# Fitting a nanobody to the ribonuclease VapC

Let us begin with a histidine on a helix of our target, the bacterial ribonuclease VapC. Its ring can both pack and hydrogen-bond, and in the starting model a nanobody's aromatic side chains gathered around it. Every structure and every effect on binding here was computed, and none was measured.

The target: MRVFLLDVNVLIALIDPAHVQHDAAHDWFAAHGKQAWATCPLTENGVLRIVGHPRYPNSPGTPAEVAQLMKGLRILPGYVFWPDNISLLDIEMMDTERLLSSGQVTNSYLLALACAHKGQLATFDRRLVTDAVCGGAQGLHLIG

The starting nanobody, numbered sequentially along its chain: EVQLVESGGGLVQAGGSLRLSCVASGITFGNFWNAWYRQPPGNERDWVATIFGSFTWYADSVKGRFTVSRDNAKNTLYLQMNSLEPEDTATYYCWDFRHYIWGQGTLVTVSS

Structure prediction before any mutation:
């Protein structure tokens, strides 16, 4: 069974009922994602930083309060935690000459981590460039 | 088995108040994600309010008028609805994210 690493935008859409993609995230999670899904420290930290920011619309509060939400998600069935244990400088996994913009770095990392676990990165980001990750196209799951 | 049962719906005049309850059986709500949705006659189901841990969120259309709360000792989710308007007329559903289950719904009718 393939495990979906949930991108930050998917996690945010799941937890924020006012998010424009909230319904799409829940429909996808019910149909596909809930059977086997993962977070990593980078995606968890991303959610805390973004949703816990005072300027996030309808923020539930501080990063501490968002952390309680994230802890609640981790007890759901099908969840697995993936440590951040790979490097973008690893020539077996990466074609670093294809890291052409700073905007690719985080997405390439998450994609590479998902590929290393033989899973997929689930994301709403249609602009995600897979070129820098060996086998990256097969590791990408676009929602919606 | 696992069941959510809503109650407290009925007919109320505009400006009035109602308190909806949703009792869970076969599971314990705890501090996890529960929500109220509503389905107006002839329309799709719309999100109303969410509670998760100490956090609450509300649809813009109900902010300041509705309050979601949960009593874990009674295993019950509540929706306090104040200053009701005819537009609030709908069947109200309780949702549990952890088990992906809905209640059967309770009808609220707000007369002008």
């Amino acid at each position: 069974m393939r495990v979906f690493l949930l991108d930050v935008n998917v996690l945010i859409a799941l937890i924020d009922p006012a998010h424009v993609q909230h319904d799409a995230a829940h429909d996808w999670f019910a149909a596909h994602g809930k059977q086997a899904w993962a977070t990593c420290p980078l995606t968890e930290n991303g959610v805390l930083r973004i949703v816990g920011h005072p300027r996030y619309p309808n923020s539930p509060g501080t990063p501490a309060e968002v952390a309680q939400l994230m802890k609640g998600l981790r007890i759901l069935p099908g969840y697995v935690f993936w440590p951040d244990n790979i490097s973008l400088l690893d020539i077996e996994m990466m074609d670093t000459e294809r890291l052409l913009s700073s905007g690719q770095v985080t997405n390439s990392y998450l994609l590479a981590l998902a590929c290393a676990h033989k899973g997929q990165l689930a994301t709403f980001d249609r602009r995600l460039v897979t070129d820098a990750v060996c086998g990256g196209a097969q590791g990408l799951h676009l929602i919606g | 088995e696992v069941q959510l049962v809503e109650s407290g719906g009925g007919l109320v005049q505009a400006g009035g108040s109602l308190r909806l309850s949703c009792v869970a059986s076969g599971i314990t709500f705890g501090n996890f994600w529960n929500a109220w949705y509503r389905q107006p006659p002839g329309n799709e189901r719309d999100w109303v309010a969410t509670i998760f841990g100490s956090f609450t969120w509300y649809a813009d259309s109900v902010k300041g008028r509705f309050t979601v709360s949960r009593d874990n000792a009674k295993n019950t989710l509540y929706l306090q609805m104040n200053s009701l308007e005819p537009e609030d007329t709908a069947t109200y559903y309780c949702w549990d994210f952890r088990h992906y289950i809905w209640g059967q719904g309770t009808l609220v009718t707000v007369s002008s």

That histidine was the target's His26, met by the binder's Trp33, Phe97 and Tyr100. The binder's Phe32, Phe52 and Phe55 covered a leucine-rich stretch nearby, while its Trp47, Thr50 and Trp57 lay against the target's Pro17. Each step made replacements in the best design so far.

## 1. R98W

Put simply, R98W made the binder stick more tightly in the prediction. In CDR3, Arg98 had rested on the target's Leu76. Tryptophan instead lay against the target's Lys34 and Pro77, with a backbone hydrogen bond to Lys34. A broad ring plausibly suited the proline and the lysine's hydrocarbon stem, although contacts also shifted elsewhere. R98W was carried forward.

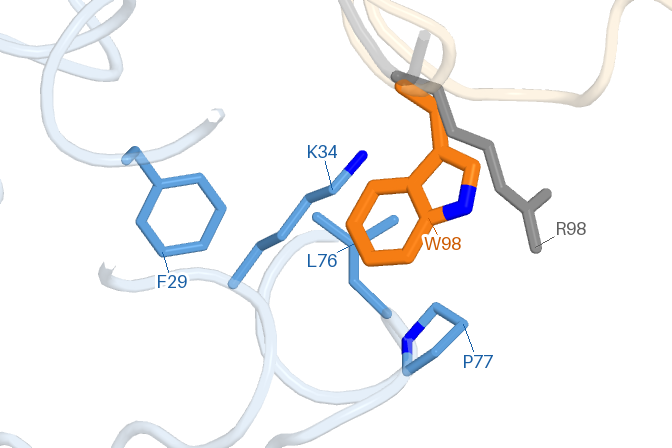
R98W near the target's Lys34, Leu76 and Pro77, with the old binder laid onto the new pose (old side chain gray, new orange, target residues blue). Each close-up shows one of several predicted models, with close polar atoms joined by dashes; a bond that most other predictions lack is treated as absent in the text.

## 2. W33I

When W33I was introduced, predicted binding declined sharply. Trp33, in CDR1, had packed against the target's Ile15 and Leu73, and the variant could not be placed reliably. Isoleucine is hydrophobic too, so being nonpolar was apparently not enough here.

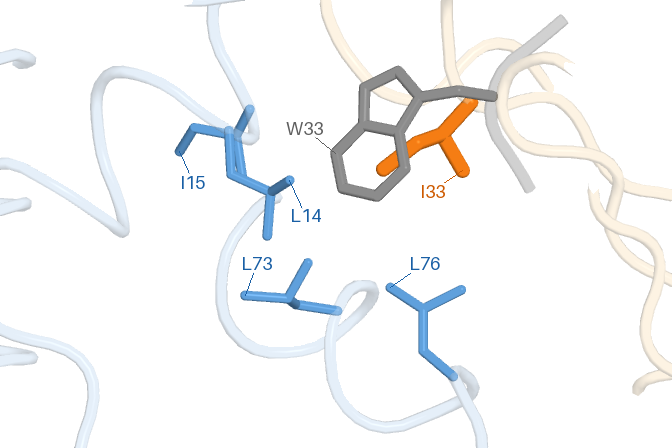
W33I beside the target's Ile15 and Leu73.

## 3. F32T/F52W/F55L

With F32T/F52W/F55L, the target was expected to be held far more weakly. Phe32 had touched the target's Leu76. In CDR2, Phe52 had covered the target's Leu69 and Gly72, and Phe55 its Pro60, Glu65, Gln68 and Leu69. No convincing complex emerged, and the blame could not be divided.

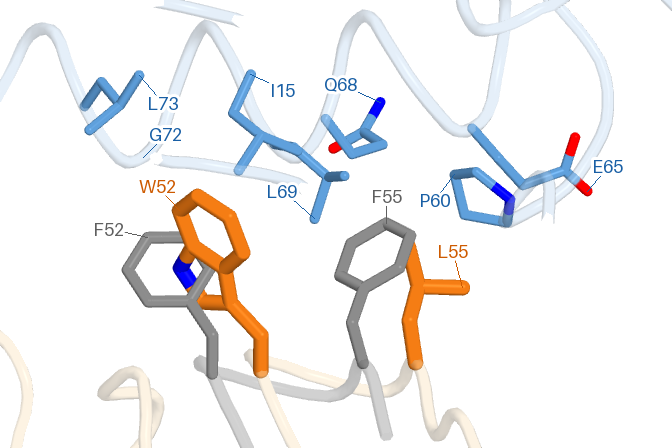
F52W and F55L near the target's Pro60, Leu69 and Gly72.

## 4. F32Y/F52H/F97L

Binding was evaluated for F32Y/F52H/F97L, which hurt it badly in the prediction. The original rings had met the target's Leu76 (Phe32), Leu69 and Gly72 (Phe52), and His26 and Phe29 (Phe97). The variant's placement was uncertain. Tyrosine and histidine added polarity at nonpolar contacts, a possible cost that this step could not isolate.

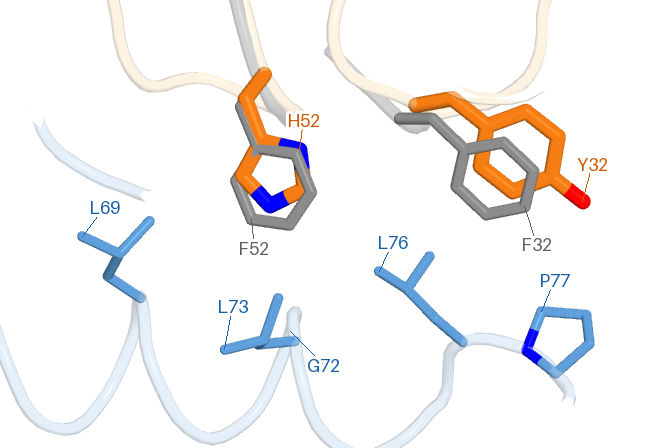
F32Y and F52H laid onto the earlier pose, near the target's Leu69, Gly72 and Leu76.

## 5. W33F/W98R/H99Y

Relative to the best design so far, W33F/W98R/H99Y made the computed interaction much weaker. It shrank the ring facing the target's Ile15 and Leu73, undid the first step, and altered the binder's His99, which had no steady contact. No dependable pose remained, and losing either tryptophan may have contributed.

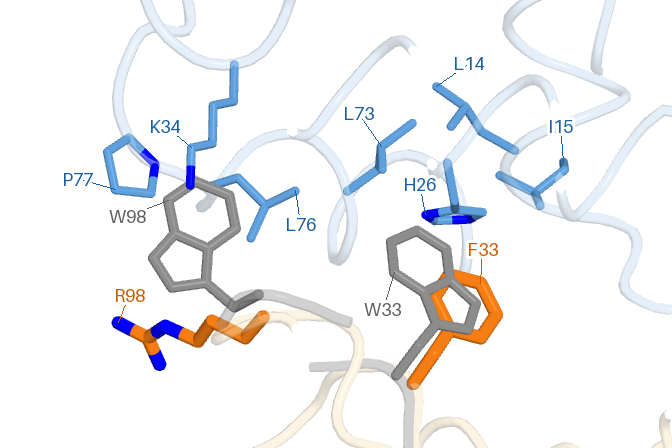
W33F and W98R near the target's Ile15, Lys34, Leu73 and Pro77.

## 6. F55L

F55L alone was predicted to make the binder stick less tightly. Phe55 had stretched from the target's Pro60 to its Leu69, and with leucine the complex was poorly defined. A flat ring probably covered that surface better than a smaller, branched chain could.

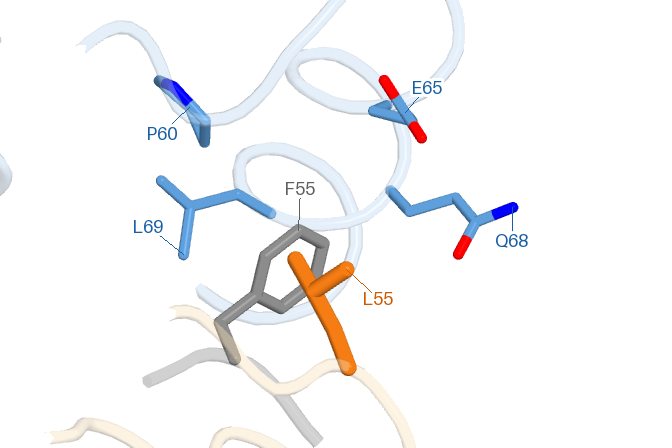
F55L beside the target's Pro60, Glu65, Gln68 and Leu69.

## 7. F32I

When F32I went in, modelled binding fell steeply, and no trustworthy pose was found. Phe32 had made steady contact only with the target's Leu76, which hardly explained so large a loss. Perhaps its ring also supported the shape of CDR1.

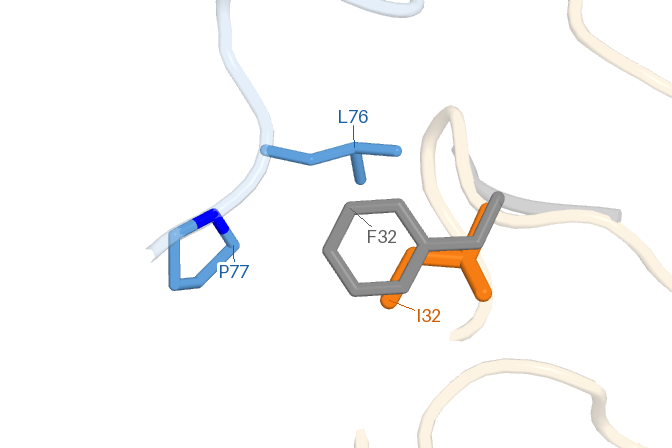
F32I beside the target's Leu76 and Pro77.

## 8. F32A/F55R/Y58E

With F32A/F55R/Y58E, the predicted hold on the target was weaker. The binder sat differently: Ala32 met the target's Pro17 instead of Leu76, and Arg55 met Ala30, away from Phe55's old patch. The binder's position 58 made no steady contact before or after. Removing both rings may have unseated the original arrangement.

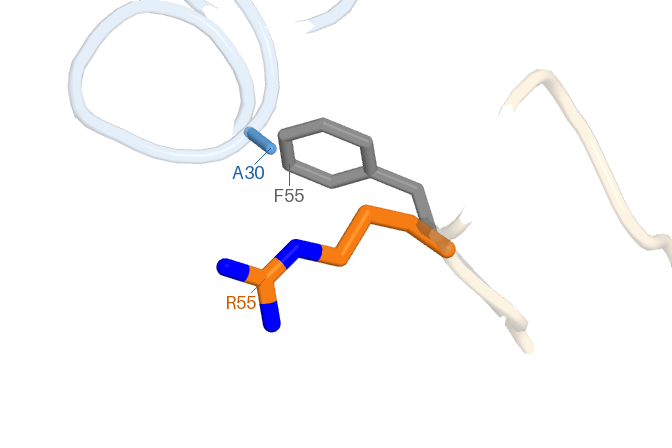
F55R near the target's Ala30, with the old binder laid onto the new pose.

## 9. F97L

Tested alone, F97L helped binding in the calculation. Phe97 had touched the target's His26 and Phe29, and leucine kept only His26. The binder's Trp95 lost contact with that histidine, while its Phe32 now reached both target rings. The smaller side chain may have made room for Phe32. This also suggested that F97L alone did not explain step 4. It was kept alongside Trp98.

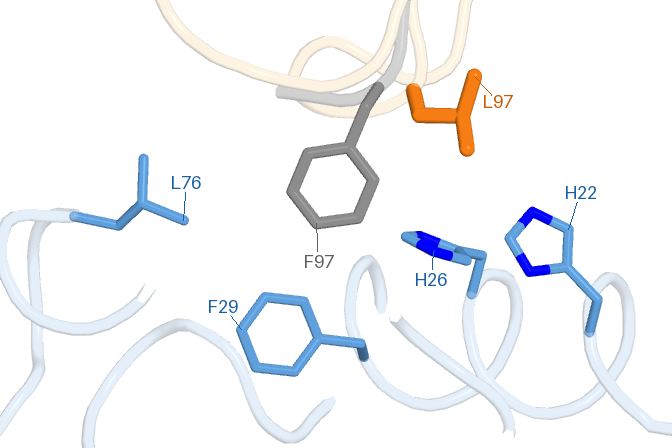
F97L beside the target's His26 and Phe29.

## 10. W98L

Against the new best design so far, W98L made the predicted interaction far weaker. Trp98 had packed on the target's Phe29, Lys34 and Pro77 and formed the backbone hydrogen bond, whereas leucine only grazed Leu76. Despite some gains elsewhere, the binder's Phe32 also lost the target's His26 and Phe29. In these surroundings, leucine seemed unable to stand in for the ring.

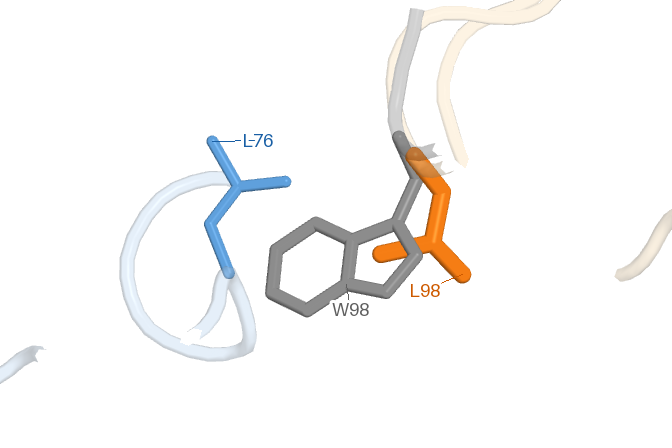
W98L near the target's Leu76, with the old binder laid onto the new pose.

## 11. F52L/F55L/W57M

Put simply, F52L/F55L/W57M made the binder stick far less tightly in the model. All three CDR2 rings had touched the target's Leu69, and Trp57 had also met Pro17. Without them, no clear arrangement emerged. Aliphatic chains probably covered this patch poorly, though only F55L had been tested alone.

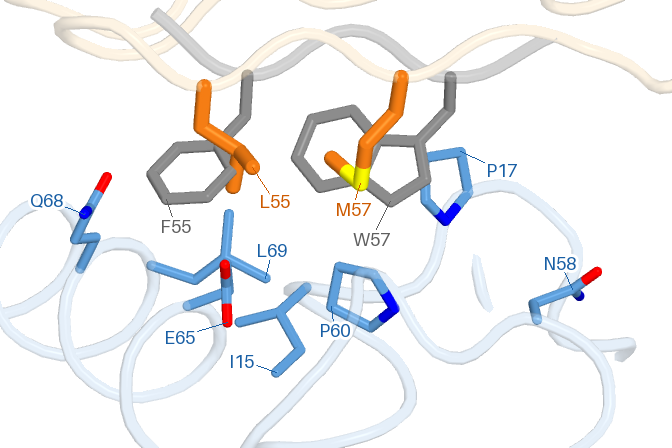
F55L and W57M near the target's Pro17, Pro60 and Leu69.

## 12. F52I/W98Y/Y100F

When F52I/W98Y/Y100F was introduced, expected binding dropped heavily. It removed the ring over the target's Gly72, shrank the one against Lys34, and deleted the hydroxyl of Tyr100, which by now hydrogen-bonded to the target's Asp27. The variant's position was unresolved, and any of these could have mattered.

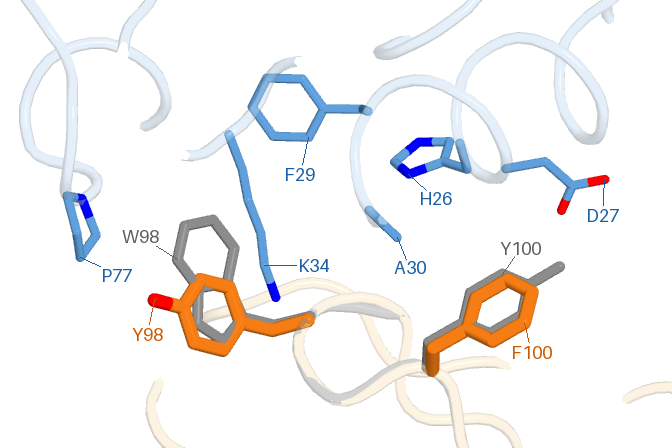
W98Y and Y100F laid onto the earlier pose, near the target's Asp27, Phe29 and Lys34.

## 13. L97Q

With L97Q, the target was predicted to be held more weakly. Glutamine kept leucine's packing against the target's His26 and even added a hydrogen bond to it. That bond may not have repaid the cost of taking a polar amide out of water.

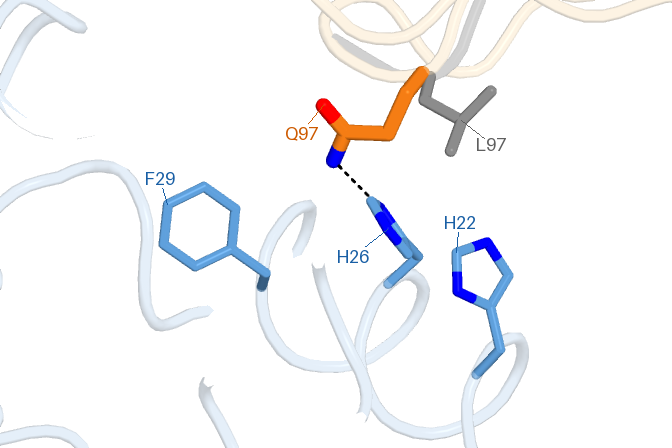
L97Q beside the target's His22, His26 and Phe29.

## 14. F55D

Binding was computed for F55D, which hurt it. The binder adopted another pose, where Asp55 formed a salt bridge with the target's Lys34, away from Pro60 and Leu69. The old patch included the target's Glu65, an unlikely partner for aspartate, but leucine's earlier result suggested that losing the ring mattered in itself.

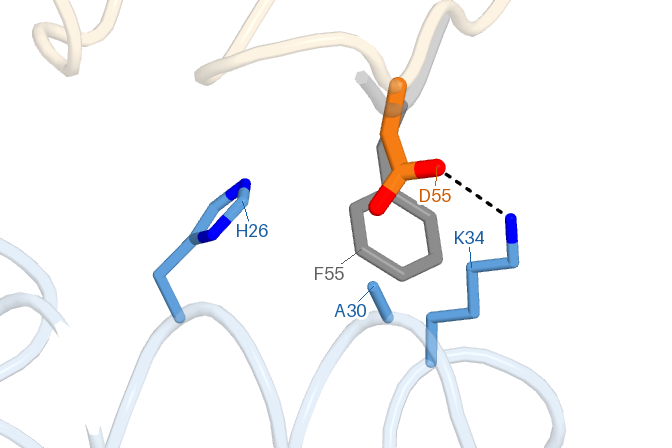
F55D near the target's Lys34, with the old binder laid onto the new pose.

## 15. W33L

Relative to the best design so far, W33L left the predicted interaction about as strong. Trp33 had met the target's Ile15, His26 and Leu73, while leucine merely brushed Gly72 and Leu76 in a different pose. The contacts did not explain why leucine was tolerated when isoleucine, in an earlier background, was not. Trp33 stayed.

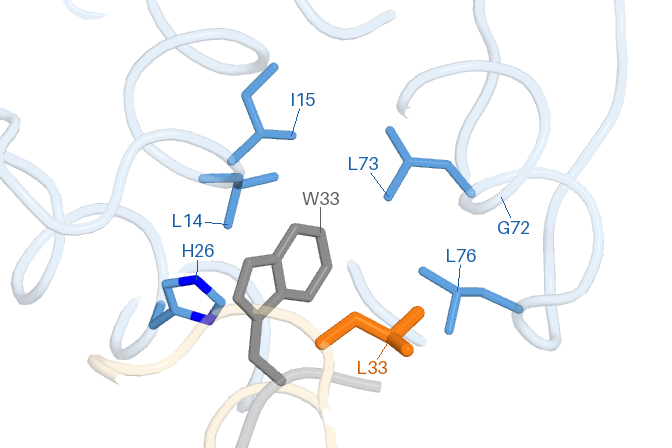
W33L among the target's Ile15, His26, Gly72, Leu73 and Leu76.

## 16. Y100P

Y100P made the binder stick much less tightly in the prediction. Tyr100 had lain against the target's Asp27 and Ala30, hydrogen-bonding to the aspartate, and the variant had no credible placement. Proline lacks both the aromatic ring and the hydroxyl, and it may also have distorted CDR3.

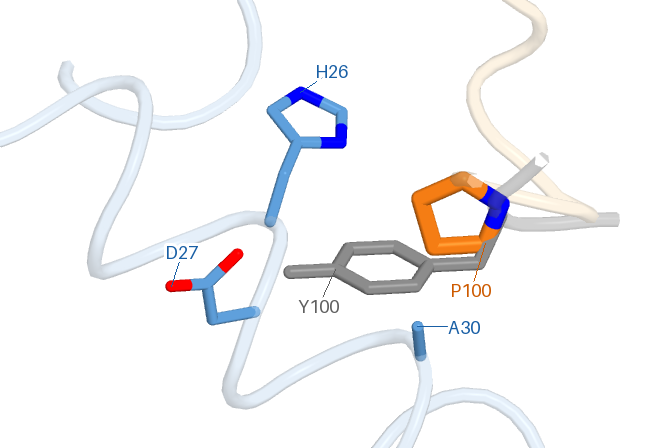
Y100P laid onto the earlier pose, near the target's His26, Asp27 and Ala30.

## 17. F32I/L97A/Y100L

When F32I/L97A/Y100L was introduced, computed binding declined. All three positions left the target's helix around His26 as the pose changed. Ile32 met the target's Pro17, Ala97 skimmed Leu69, and Leu100 rested on Glu65 and Leu69. The smaller side chains apparently no longer anchored that helix.

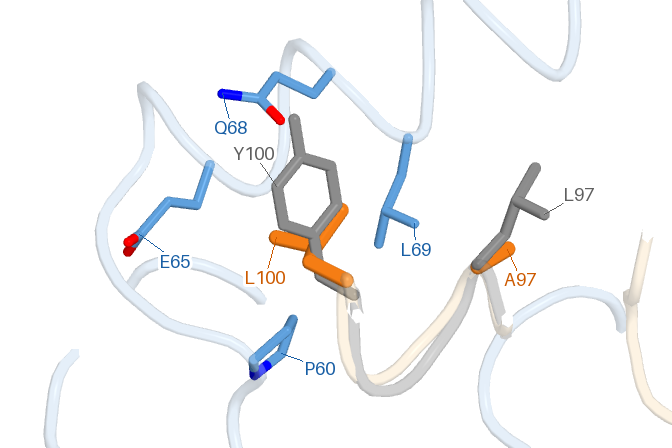
L97A and Y100L near the target's Glu65 and Leu69, with the old binder laid onto the new pose.

## 18. G53E/W98L/H99Y

With G53E/W98L/H99Y, the target was predicted to be held more tightly. Leu98 traded tryptophan's contacts for the target's Ile75, which the binder's Phe32 also reached after leaving His26 and Phe29. In CDR2, Glu53 just brushed the target's Gln68, where glycine had made no steady contact, and position 99 still had none.

Since W98L alone had fared badly, one or both companions presumably changed its setting, though their own contacts did not show how. All three were kept.

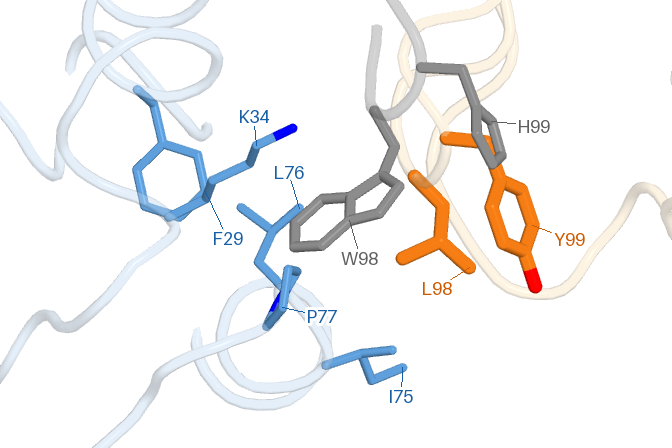
W98L and H99Y near the target's Phe29, Lys34, Ile75 and Pro77.

## What this target wants

The best design overall differed from the start by G53E/F97L/R98L/H99Y. It was predicted to bind far better, with moderate confidence in the modelled interface.

Its sequence: EVQLVESGGGLVQAGGSLRLSCVASGITFGNFWNAWYRQPPGNERDWVATIFESFTWYADSVKGRFTVSRDNAKNTLYLQMNSLEPEDTATYYCWDLLYYIWGQGTLVTVSS

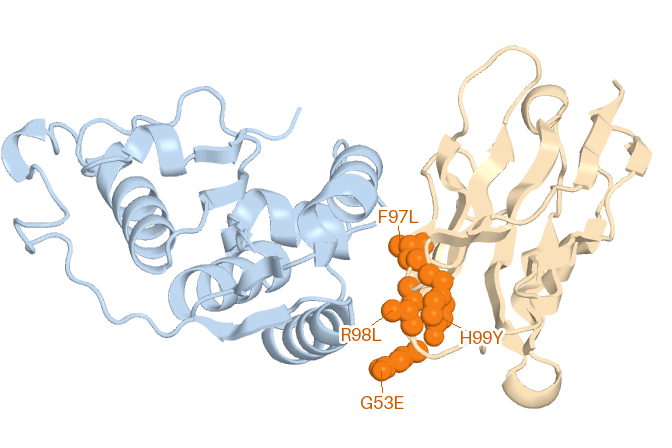
The final complex, with the target pale blue, the binder pale orange and the side chains that differ from the start as orange spheres.

The predictions favored aromatic cover for the target's nonpolar surface from Leu69 to Leu76, supplied by the binder's Phe32, Trp33, Phe52 and Phe55. Single replacements supported Phe32 and Phe55 most clearly, while Phe52 was changed only in combinations, and position 33 accepted leucine in another pose. The binder's Trp47, Thr50 and Trp57 remained against the target's Pro17, and its framework residues Tyr37 and Lys63 hydrogen-bonded to the target's Asp23 and Asn58.

At the target's His26, the predictions favored leucine at binder position 97 over phenylalanine or glutamine, beside a Tyr100 that both packed and hydrogen-bonded. Position 98 depended on context: tryptophan beat arginine, and leucine came out ahead only with Glu53 and Tyr99.

The predictions argued against isoleucine at binder positions 32 and 33, proline at 100, and giving up the ring at 55. They also argued against trading nonpolar packing for polar bonds, since neither Gln97's hydrogen bond nor Asp55's salt bridge made up for what it replaced.